Sequence changes in a nanobody designed against a RelE/ParE family toxin

The target was a type II toxin-antitoxin system RelE/ParE family toxin from Devosia sp.

Target sequence: MRLVWADEAKTDRFELIGFVETQSLINAIELDDRLDEAAERLLSFPHSGRLGRVHGTRELVIADAPYILVYAVEEREVVILRVIHGAQDWPPRDLT

Starting nanobody, numbered sequentially along the chain: EVQLVESGGGLVQAGGSLRLSCVASGITLITHFMAWYRQPPGNERDWVATIFFTSTSYADSVKGRFTVSRDNAKNTLYLQMNSLEPEDTATYYCWDLMKDIWGQGTLVTVSS

Predicted complex (target, then binder):
């Protein structure tokens, strides 16, 4: 079992950490560590996230932060598909 | 620019079959988490099927009748719909979860 971050999830992570960094470098570092640790725990407990709003996915809520890891469990890997804010619509309904 | 374009919809009699296509450009579908949704007239968009690598899932209402698949050489997602019922009448959309991109939709009308 290995942990894989999809390119889009890496971009999501980079953008959210960049935003937090404009407010506080320390908070950005702590949040980034928290994201990494939460994702790593999924290797031992891949079904610990709730069943996702998108069928075939799971959602792991990040402790004390308004962020969610959207992920899938495959035979040999856990894939982090996206990092979303808990307040955003999911799945999004933008048709453009 | 990333686009998804659905096609293959039309008018079909109950019990008939259709194959919908979703042609992707600007991405390579092979590693993407893809789904089909449908929106019946006057109703909310409902989930139909999901595909990621070799994993597929289906809504209970279509299980056994619909098959989702992917042709990597054509960068195309398919939905094979068999034993169609009037309740399957809807606009069908493909969706790329990772890019957050929807297609424009293709209308399927199933007559009795």
């Amino acid at each position: 079992m290995r942990l894989v971050w999809a390119d889009e999830a890496k971009t999501d992570r980079f953008e959210l950490i960049g935003f937090v960094e404009t407010q506080s470098l320390i908070n950005a570092i702590e949040l980034d560590d928290r994201l990494d640790e939460a994702a790593e725990r999924l290797l031992s407990f891949p079904h610990s996230g709730r069943l996702g709003r998108v069928h075939g996915t799971r959602e792991l809520v990040i402790a004390d932060a308004p962020y969610i890891l959207v992920y899938a469990v495959e035979e040999r890997e856990v894939v982090i598909l996206r990092v979303i804010h808990g307040a955003q619509d999911w799945p999004p309904r933008d048709l453009t | 620019e990333v686009q998804l374009v659905e096609s293959g919809g039309g008018l079909v009699q109950a019990g008939g079959s259709l194959r919908l296509s979703c042609v992707a450009s600007g991405i390579t579908l092979i590693t993407h988490f893809m789904a089909w949704y449908r929106q019946p007239p006057g109703n909310e968009r409902d989930w139909v099927a999901t595909i990621f690598f070799t994993s597929t899932s289906y809504a209970d209402s279509v299980k056994g009748r619909f098959t989702v698949s992917r042709d990597n050489a054509k960068n195309t997602l398919y939905l094979q719909m068999n034993s169609l019922e009037p309740e399957d009448t809807a606009t069908y959309y493909c969706w790329d979860l990772m890019k957050d991109i929807w297609g424009q939709g293709t209308l399927v009308t199933v007559s009795s």

All structures and binding outcomes described here came from computation, and none was measured.

The first round made two substitutions in the nanobody, F53R in CDR2 and M98Q in CDR3. Phe53 had rested against the target's Glu74, while Met98 had lain against the target's Glu8 and Leu81, with a backbone hydrogen bond to Arg82. The pair was predicted to be beneficial, and this design became the parent, the sequence on which further changes were made. Arg53 kept the contact with Glu74 and added a salt bridge to the target's Glu77. Gln98 retained methionine's contacts and also hydrogen bonded to Glu8. Elsewhere, framework Arg45 gained a hydrogen bond to the backbone of the target's Pro92. Both substitutions gave an acidic target residue a polar partner, which plausibly explained the gain, though their separate shares were unknown.

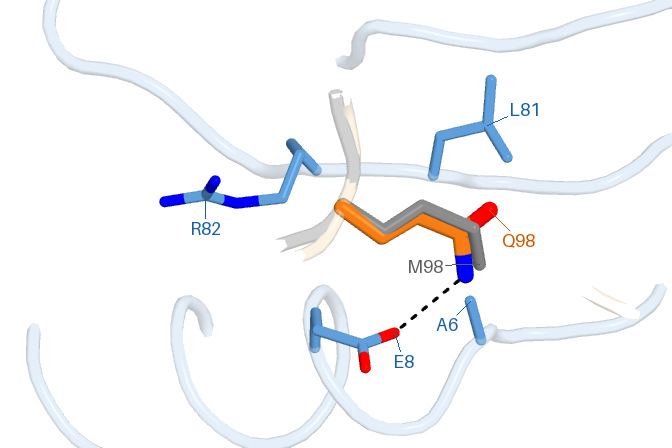
M98Q beside the target's Ala6, Glu8, Leu81 and Arg82, with the old side chain in gray, the new one in orange and target residues in blue. These views use one predicted model apiece and draw its polar contacts as dashes; a bond that most other predictions lack is treated as absent in the text.

Round two tried S55T alone, at a CDR2 serine that hydrogen bonded to the target's Glu74. The change was predicted to be neutral, and the parent stayed as it was. Threonine, which also carries a hydroxyl, made the same bond. The nanobody's Arg45 and Thr50 lost their hydrogen bonds to the target backbone at no apparent cost, suggesting that neither was essential.

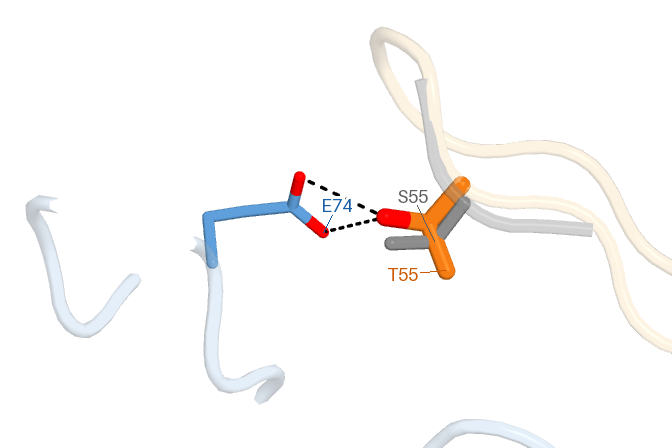
S55T next to the target's Glu74.

Round three combined F52L and T54V in CDR2 with D100R in CDR3. Phe52 had covered the target's Ala72, Glu74, Val79 and Leu81, whereas Thr54 only grazed Glu74. Asp100 had sat against the target's Pro92, close to the similarly charged Asp94. The variant scored below the parent and was dropped. Leu52 reached only Glu74 and Val79, and Val54 remained peripheral. Arg100 lay against the target's Arg82, Trp90 and Pro92, exchanging one like-charge neighbour for another, and the framework's Arg45 and Tyr93 lost touch with the target's Leu95. Thinner packing at position 52 and repulsion from Arg82 were both reasonable suspects.

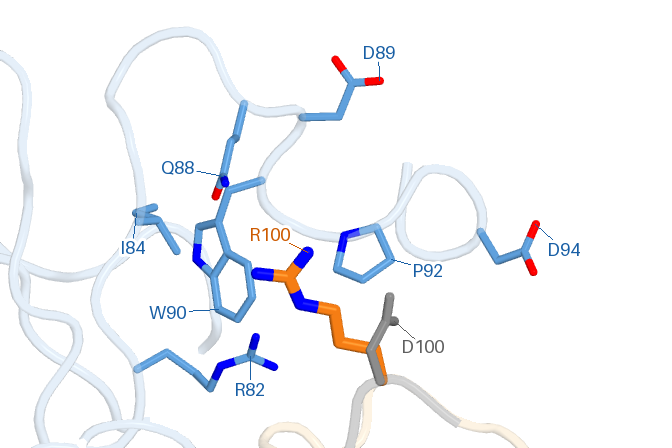
D100R among the target's Arg82, Ile84, Gln88, Asp89, Trp90, Pro92 and Asp94.

In round four the substitution was L97E. This CDR3 leucine had nestled against the target's Val54, Leu81 and Trp90, and its backbone hydrogen bonded to Arg82. The predicted effect was strongly negative, so the parent was kept. The variant could not be placed reliably on the target, leaving no new contacts to inspect. A likely cause was the cost of stripping water from a carboxylate to set it among nonpolar side chains.

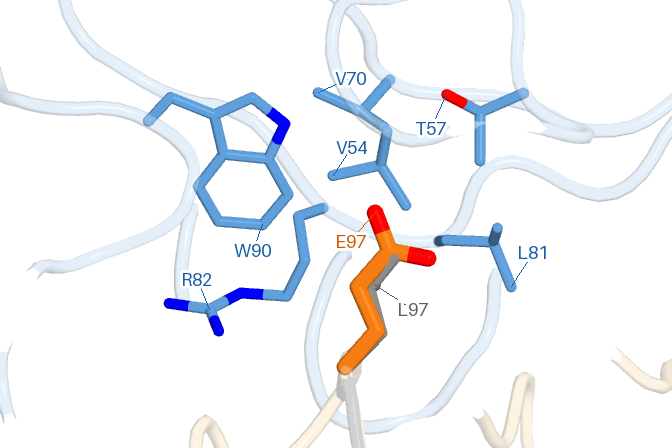
L97E laid onto the parent's pose, with the target's Val54, Thr57, Val70, Leu81, Arg82 and Trp90.

Round five brought together F33W, R53H and S55T. Phe33, in CDR1, had pressed against the target's Val54, Gly56, Thr57 and Leu81. Arg53 had touched Glu74 and paired with Glu77, and Ser55 had bonded to Glu74. The combination was predicted to be highly deleterious and was discarded. No trustworthy binding arrangement emerged. Since S55T had been harmless alone, suspicion fell on the other two: tryptophan may have been too bulky for the site, and the shorter, mostly uncharged histidine was unlikely to preserve the salt bridge.

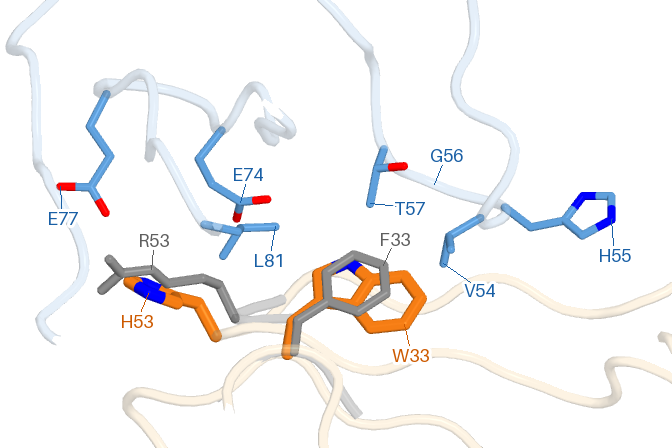
F33W and R53H with the target's Val54, His55, Gly56, Thr57, Glu74, Glu77 and Leu81.

Round six tested F33M, F52K and S55L. The two phenylalanines had covered neighbouring patches that met at the target's Leu81, and Ser55 had offered its hydroxyl to Glu74. This design scored far below the parent and was set aside, its position on the target left uncertain. It had removed both aromatic rings, put a charge on a largely nonpolar patch and given up a hydrogen bond donor. Any of these could have contributed.

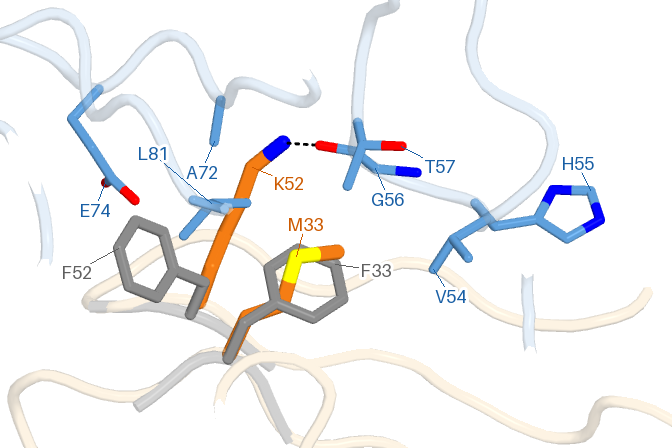
F33M and F52K with the target's Val54, His55, Gly56, Thr57, Ala72, Glu74 and Leu81.

Round seven made F52S, S55M and Q98M. These replaced the ring over the target's Ala72, Glu74, Val79 and Leu81, the serine bonded to Glu74, and the glutamine bonded to Glu8. The variant was predicted to bind much more weakly, and the parent remained. Ser52 hydrogen bonded to Glu74 but left the nonpolar patch, Met55 only brushed the target's Val73 and Glu74, and Met98 kept its packing and backbone bond without the bond to Glu8. The nanobody's Thr54 gained hydrogen bonds to Glu74, while Phe33 shifted from the target's Val54 toward Ala72. The new polar contacts apparently could not repay the combined losses.

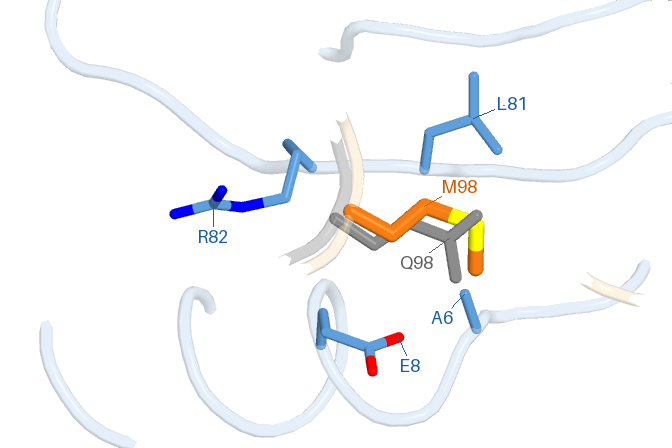
Q98M beside the target's Ala6, Glu8, Leu81 and Arg82.

Round eight changed three consecutive CDR2 residues with S55T, T56I and S57N. Ser55 had held its bond to the target's Glu74, while neither Thr56 nor Ser57 had any consistent contact with the toxin. The predicted effect was positive, and this design became the parent. Thr55 kept the bond, Ile56 stayed clear of the target, and Asn57 just reached the target's Gly56. Framework Arg45 lost its bond to the target's Pro92. These contacts did not explain the improvement. Because S55T alone had been neutral, the gain presumably involved position 56 or 57, perhaps through the shape of the loop.

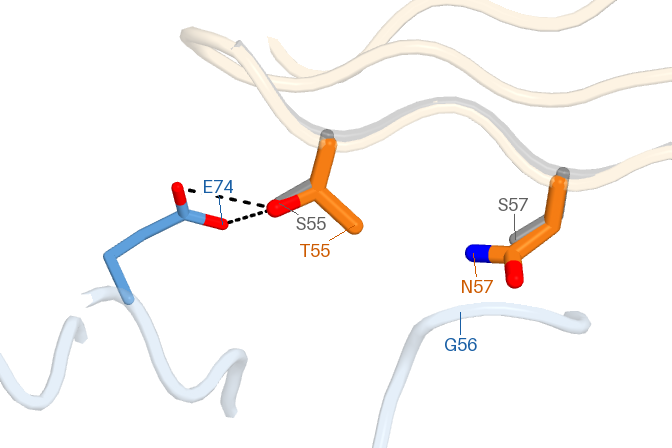
S55T and S57N near the target's Gly56 and Glu74.

Round nine made the single substitution F52A, removing the ring that spanned the target's Ala72, Glu74, Val79 and Leu81. It was predicted to be deleterious and was not retained. Ala52 made only glancing contact with Glu74, and the nanobody's Arg53 no longer lay against that glutamate. As in round seven, Phe33 picked up the target's Ala72 and Thr54 bonded to Glu74. This time the loss could be assigned to position 52, where broad coverage by a ring seemed to be worth more than the replacement hydrogen bonds.

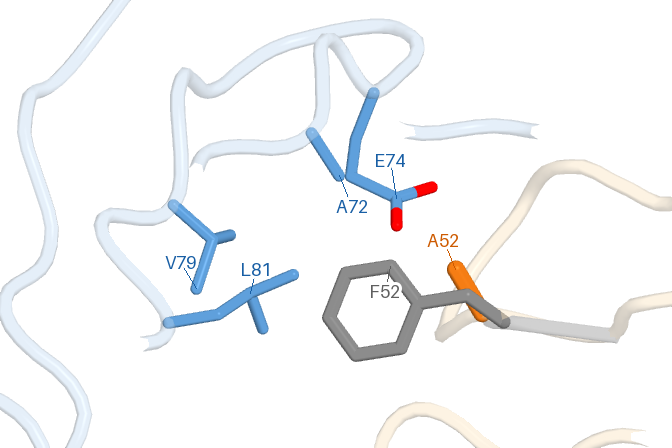
F52A with the target's Ala72, Glu74, Val79 and Leu81.

Round ten paired F33Q with L97M. Phe33 had contacted the target's Val54, Gly56, Thr57 and Leu81, and Leu97 shared Val54 and Leu81 with it while also touching Trp90. The predicted effect was large and negative, leaving the parent in place. The complex had no dependable geometry. A polar amide on this hydrophobic surface was a plausible cause, but the flexible, unbranched methionine might also have fitted less well than leucine.

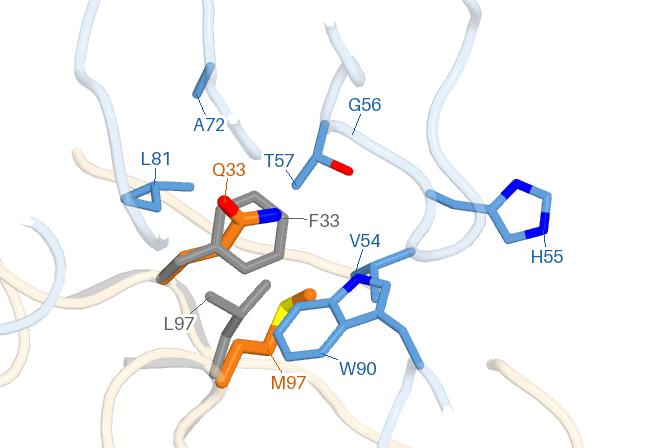
L97M and F33Q laid onto the parent's pose, with the target's Val54, His55, Gly56, Thr57, Ala72, Leu81 and Trp90.

Round eleven returned to L97E, now in the parent with the revised CDR2, where Leu97 still sat against the target's Val54, Leu81 and Trp90. The variant scored far below that parent and was dropped. Again no convincing complex was obtained, suggesting that the CDR2 changes had done nothing to ease the burial of a charge here.

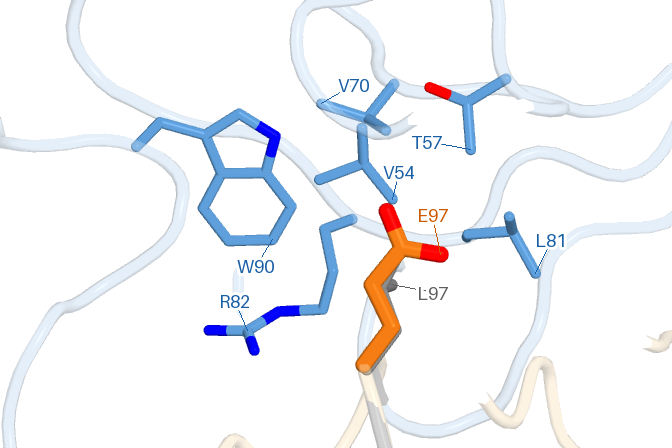
L97E overlaid on the parent's pose, near the target's Val54, Thr57, Val70, Leu81, Arg82 and Trp90.

Round twelve tested F33S by itself, replacing the ring that lay across the target's Val54, Gly56, Thr57 and Leu81. Binding was predicted to be much weaker, and the parent was unchanged. The variant found no well-defined position on the toxin. A small polar serine presumably left the patch uncovered, and with no accompanying substitution this was the clearest evidence that the design relied on Phe33.

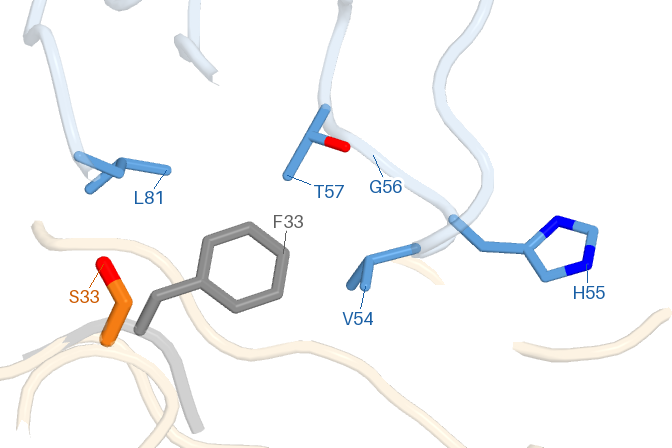
F33S with the target's Val54, His55, Gly56, Thr57 and Leu81.

In round thirteen, L97P put a proline in place of the leucine touching the target's Val54, Leu81 and Trp90. It scored below the parent, though by less than the glutamate had, and was not kept. Pro97 contacted Trp90 and made a backbone hydrogen bond to the target's Arg82, but it reached neither Val54 nor Leu81. Being nonpolar was apparently not enough, and the site seemed to need leucine's reach as well.

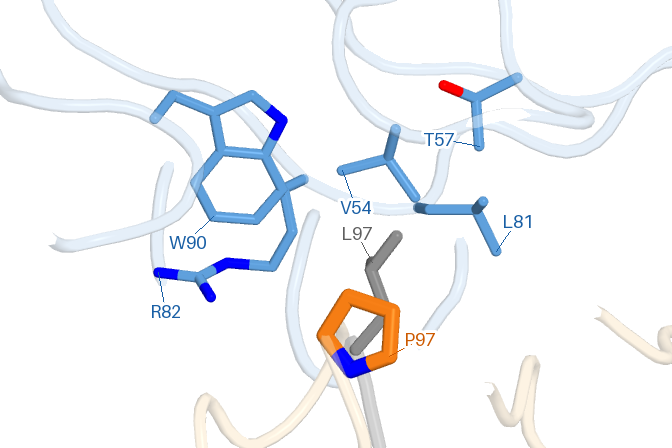
L97P with the target's Val54, Thr57, Leu81, Arg82 and Trp90.

Round fourteen tried D100V, at the CDR3 aspartate resting on the target's Pro92. The variant was predicted to bind more tightly and became the parent. Val100 kept the Pro92 contact and added the target's Trp90. A compact nonpolar side chain probably suited these two rings, and with the target's Asp94 and Arg82 both nearby, it avoided the repulsion that either charge could meet. The arginine of round three had also reached Trp90, but had brought its charge close to Arg82.

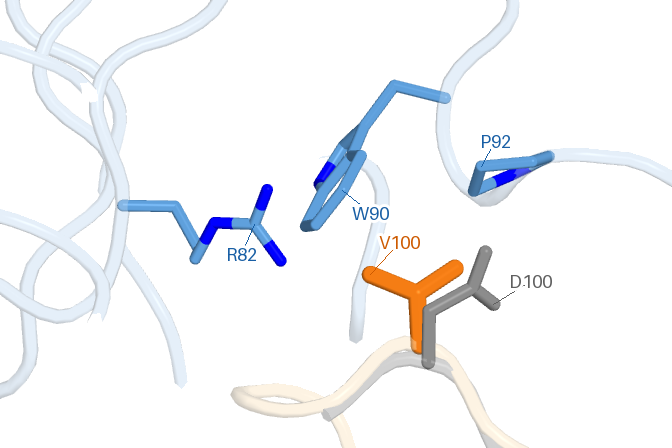
D100V beside the target's Arg82, Trp90 and Pro92.

Round fifteen made L97E in the Val100 parent, whose Leu97 still contacted the target's Val54, Leu81 and Trp90. It was predicted to be strongly deleterious and was discarded. This time the complex could be inspected: Glu97 touched Val54 and Trp90 and hydrogen bonded to the latter, but missed Leu81. The nanobody's Trp95 also lost the target's Val54 and gained Pro92. The hydrogen bond seemed poor compensation for putting a charge into a hydrophobic cluster.

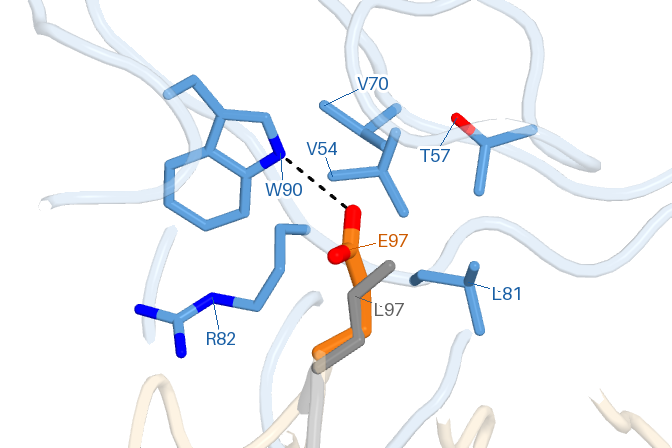
L97E among the target's Val54, Thr57, Val70, Leu81, Arg82 and Trp90.

Round sixteen combined F52L, N57R and Q98Y. Phe52 had covered the target's Ala72, Glu74, Val79 and Leu81, and Asn57 had skimmed Gly56. Gln98 had lain against Glu8 and Leu81, bonding to Glu8 and, through its backbone, to Arg82. The design scored far below the parent and was not adopted. Leu52 retained only Glu74, Arg57 settled against Gly56, and Tyr98 added the target's Ala6 but lost the hydrogen bond to Glu8. Val100 also lost the target's Trp90. The losses at positions 52 and 98 fitted earlier rounds, although no single substitution could be blamed.

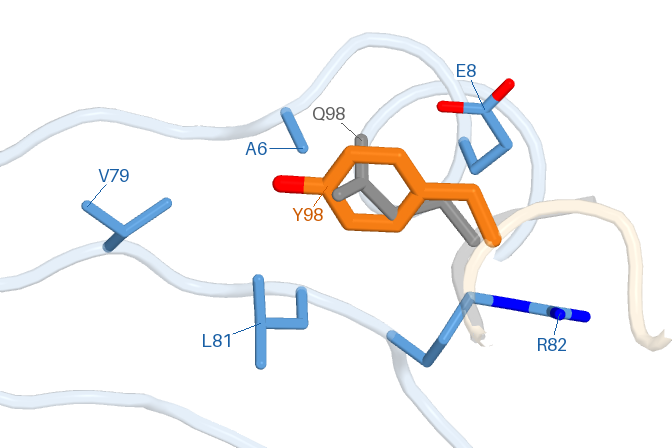
Q98Y with the target's Ala6, Glu8, Val79, Leu81 and Arg82.

The best design overall was the one from round fourteen, carrying F53R, S55T, T56I, S57N, M98Q and D100V. It scored far above the starting nanobody, and its interface was predicted with confidence.

Final nanobody: EVQLVESGGGLVQAGGSLRLSCVASGITLITHFMAWYRQPPGNERDWVATIFRTTINYADSVKGRFTVSRDNAKNTLYLQMNSLEPEDTATYYCWDLQKVIWGQGTLVTVSS

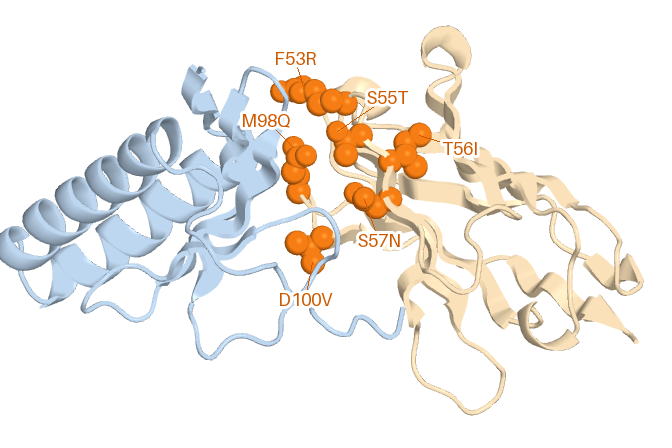
The whole final complex, with the target in pale blue, the nanobody in pale orange and the side chains that differ from the start as orange spheres.

For this target, the predictions favored a hydrophobic centre around its Val54, Leu81 and Trp90, covered by the nanobody's Phe33, Phe52 and Leu97. Each position suffered when changed alone, with the largest penalties for serine at 33 and glutamate at 97. An uncharged valine was preferred at 100, against the target's Trp90 and Pro92. The nanobody's Trp47 and Trp95 also packed against the toxin, but were never varied.

Around that centre, the predictions favored polar partners for the target's glutamates: Arg53 for Glu77, serine or threonine at 55 for Glu74, and Gln98 for Glu8, although the gains at 53 and 98 were seen only together. Untested salt bridges also joined the nanobody's Lys99 to Glu8 and its Glu44 to the target's Arg93. Ile56 and Asn57 came with an improvement that the contacts left unexplained. The predictions argued against shrinking the central side chains, burying a charge among them, or trading their packing for extra hydrogen bonds, and more tentatively against a positive charge beside the target's Arg82.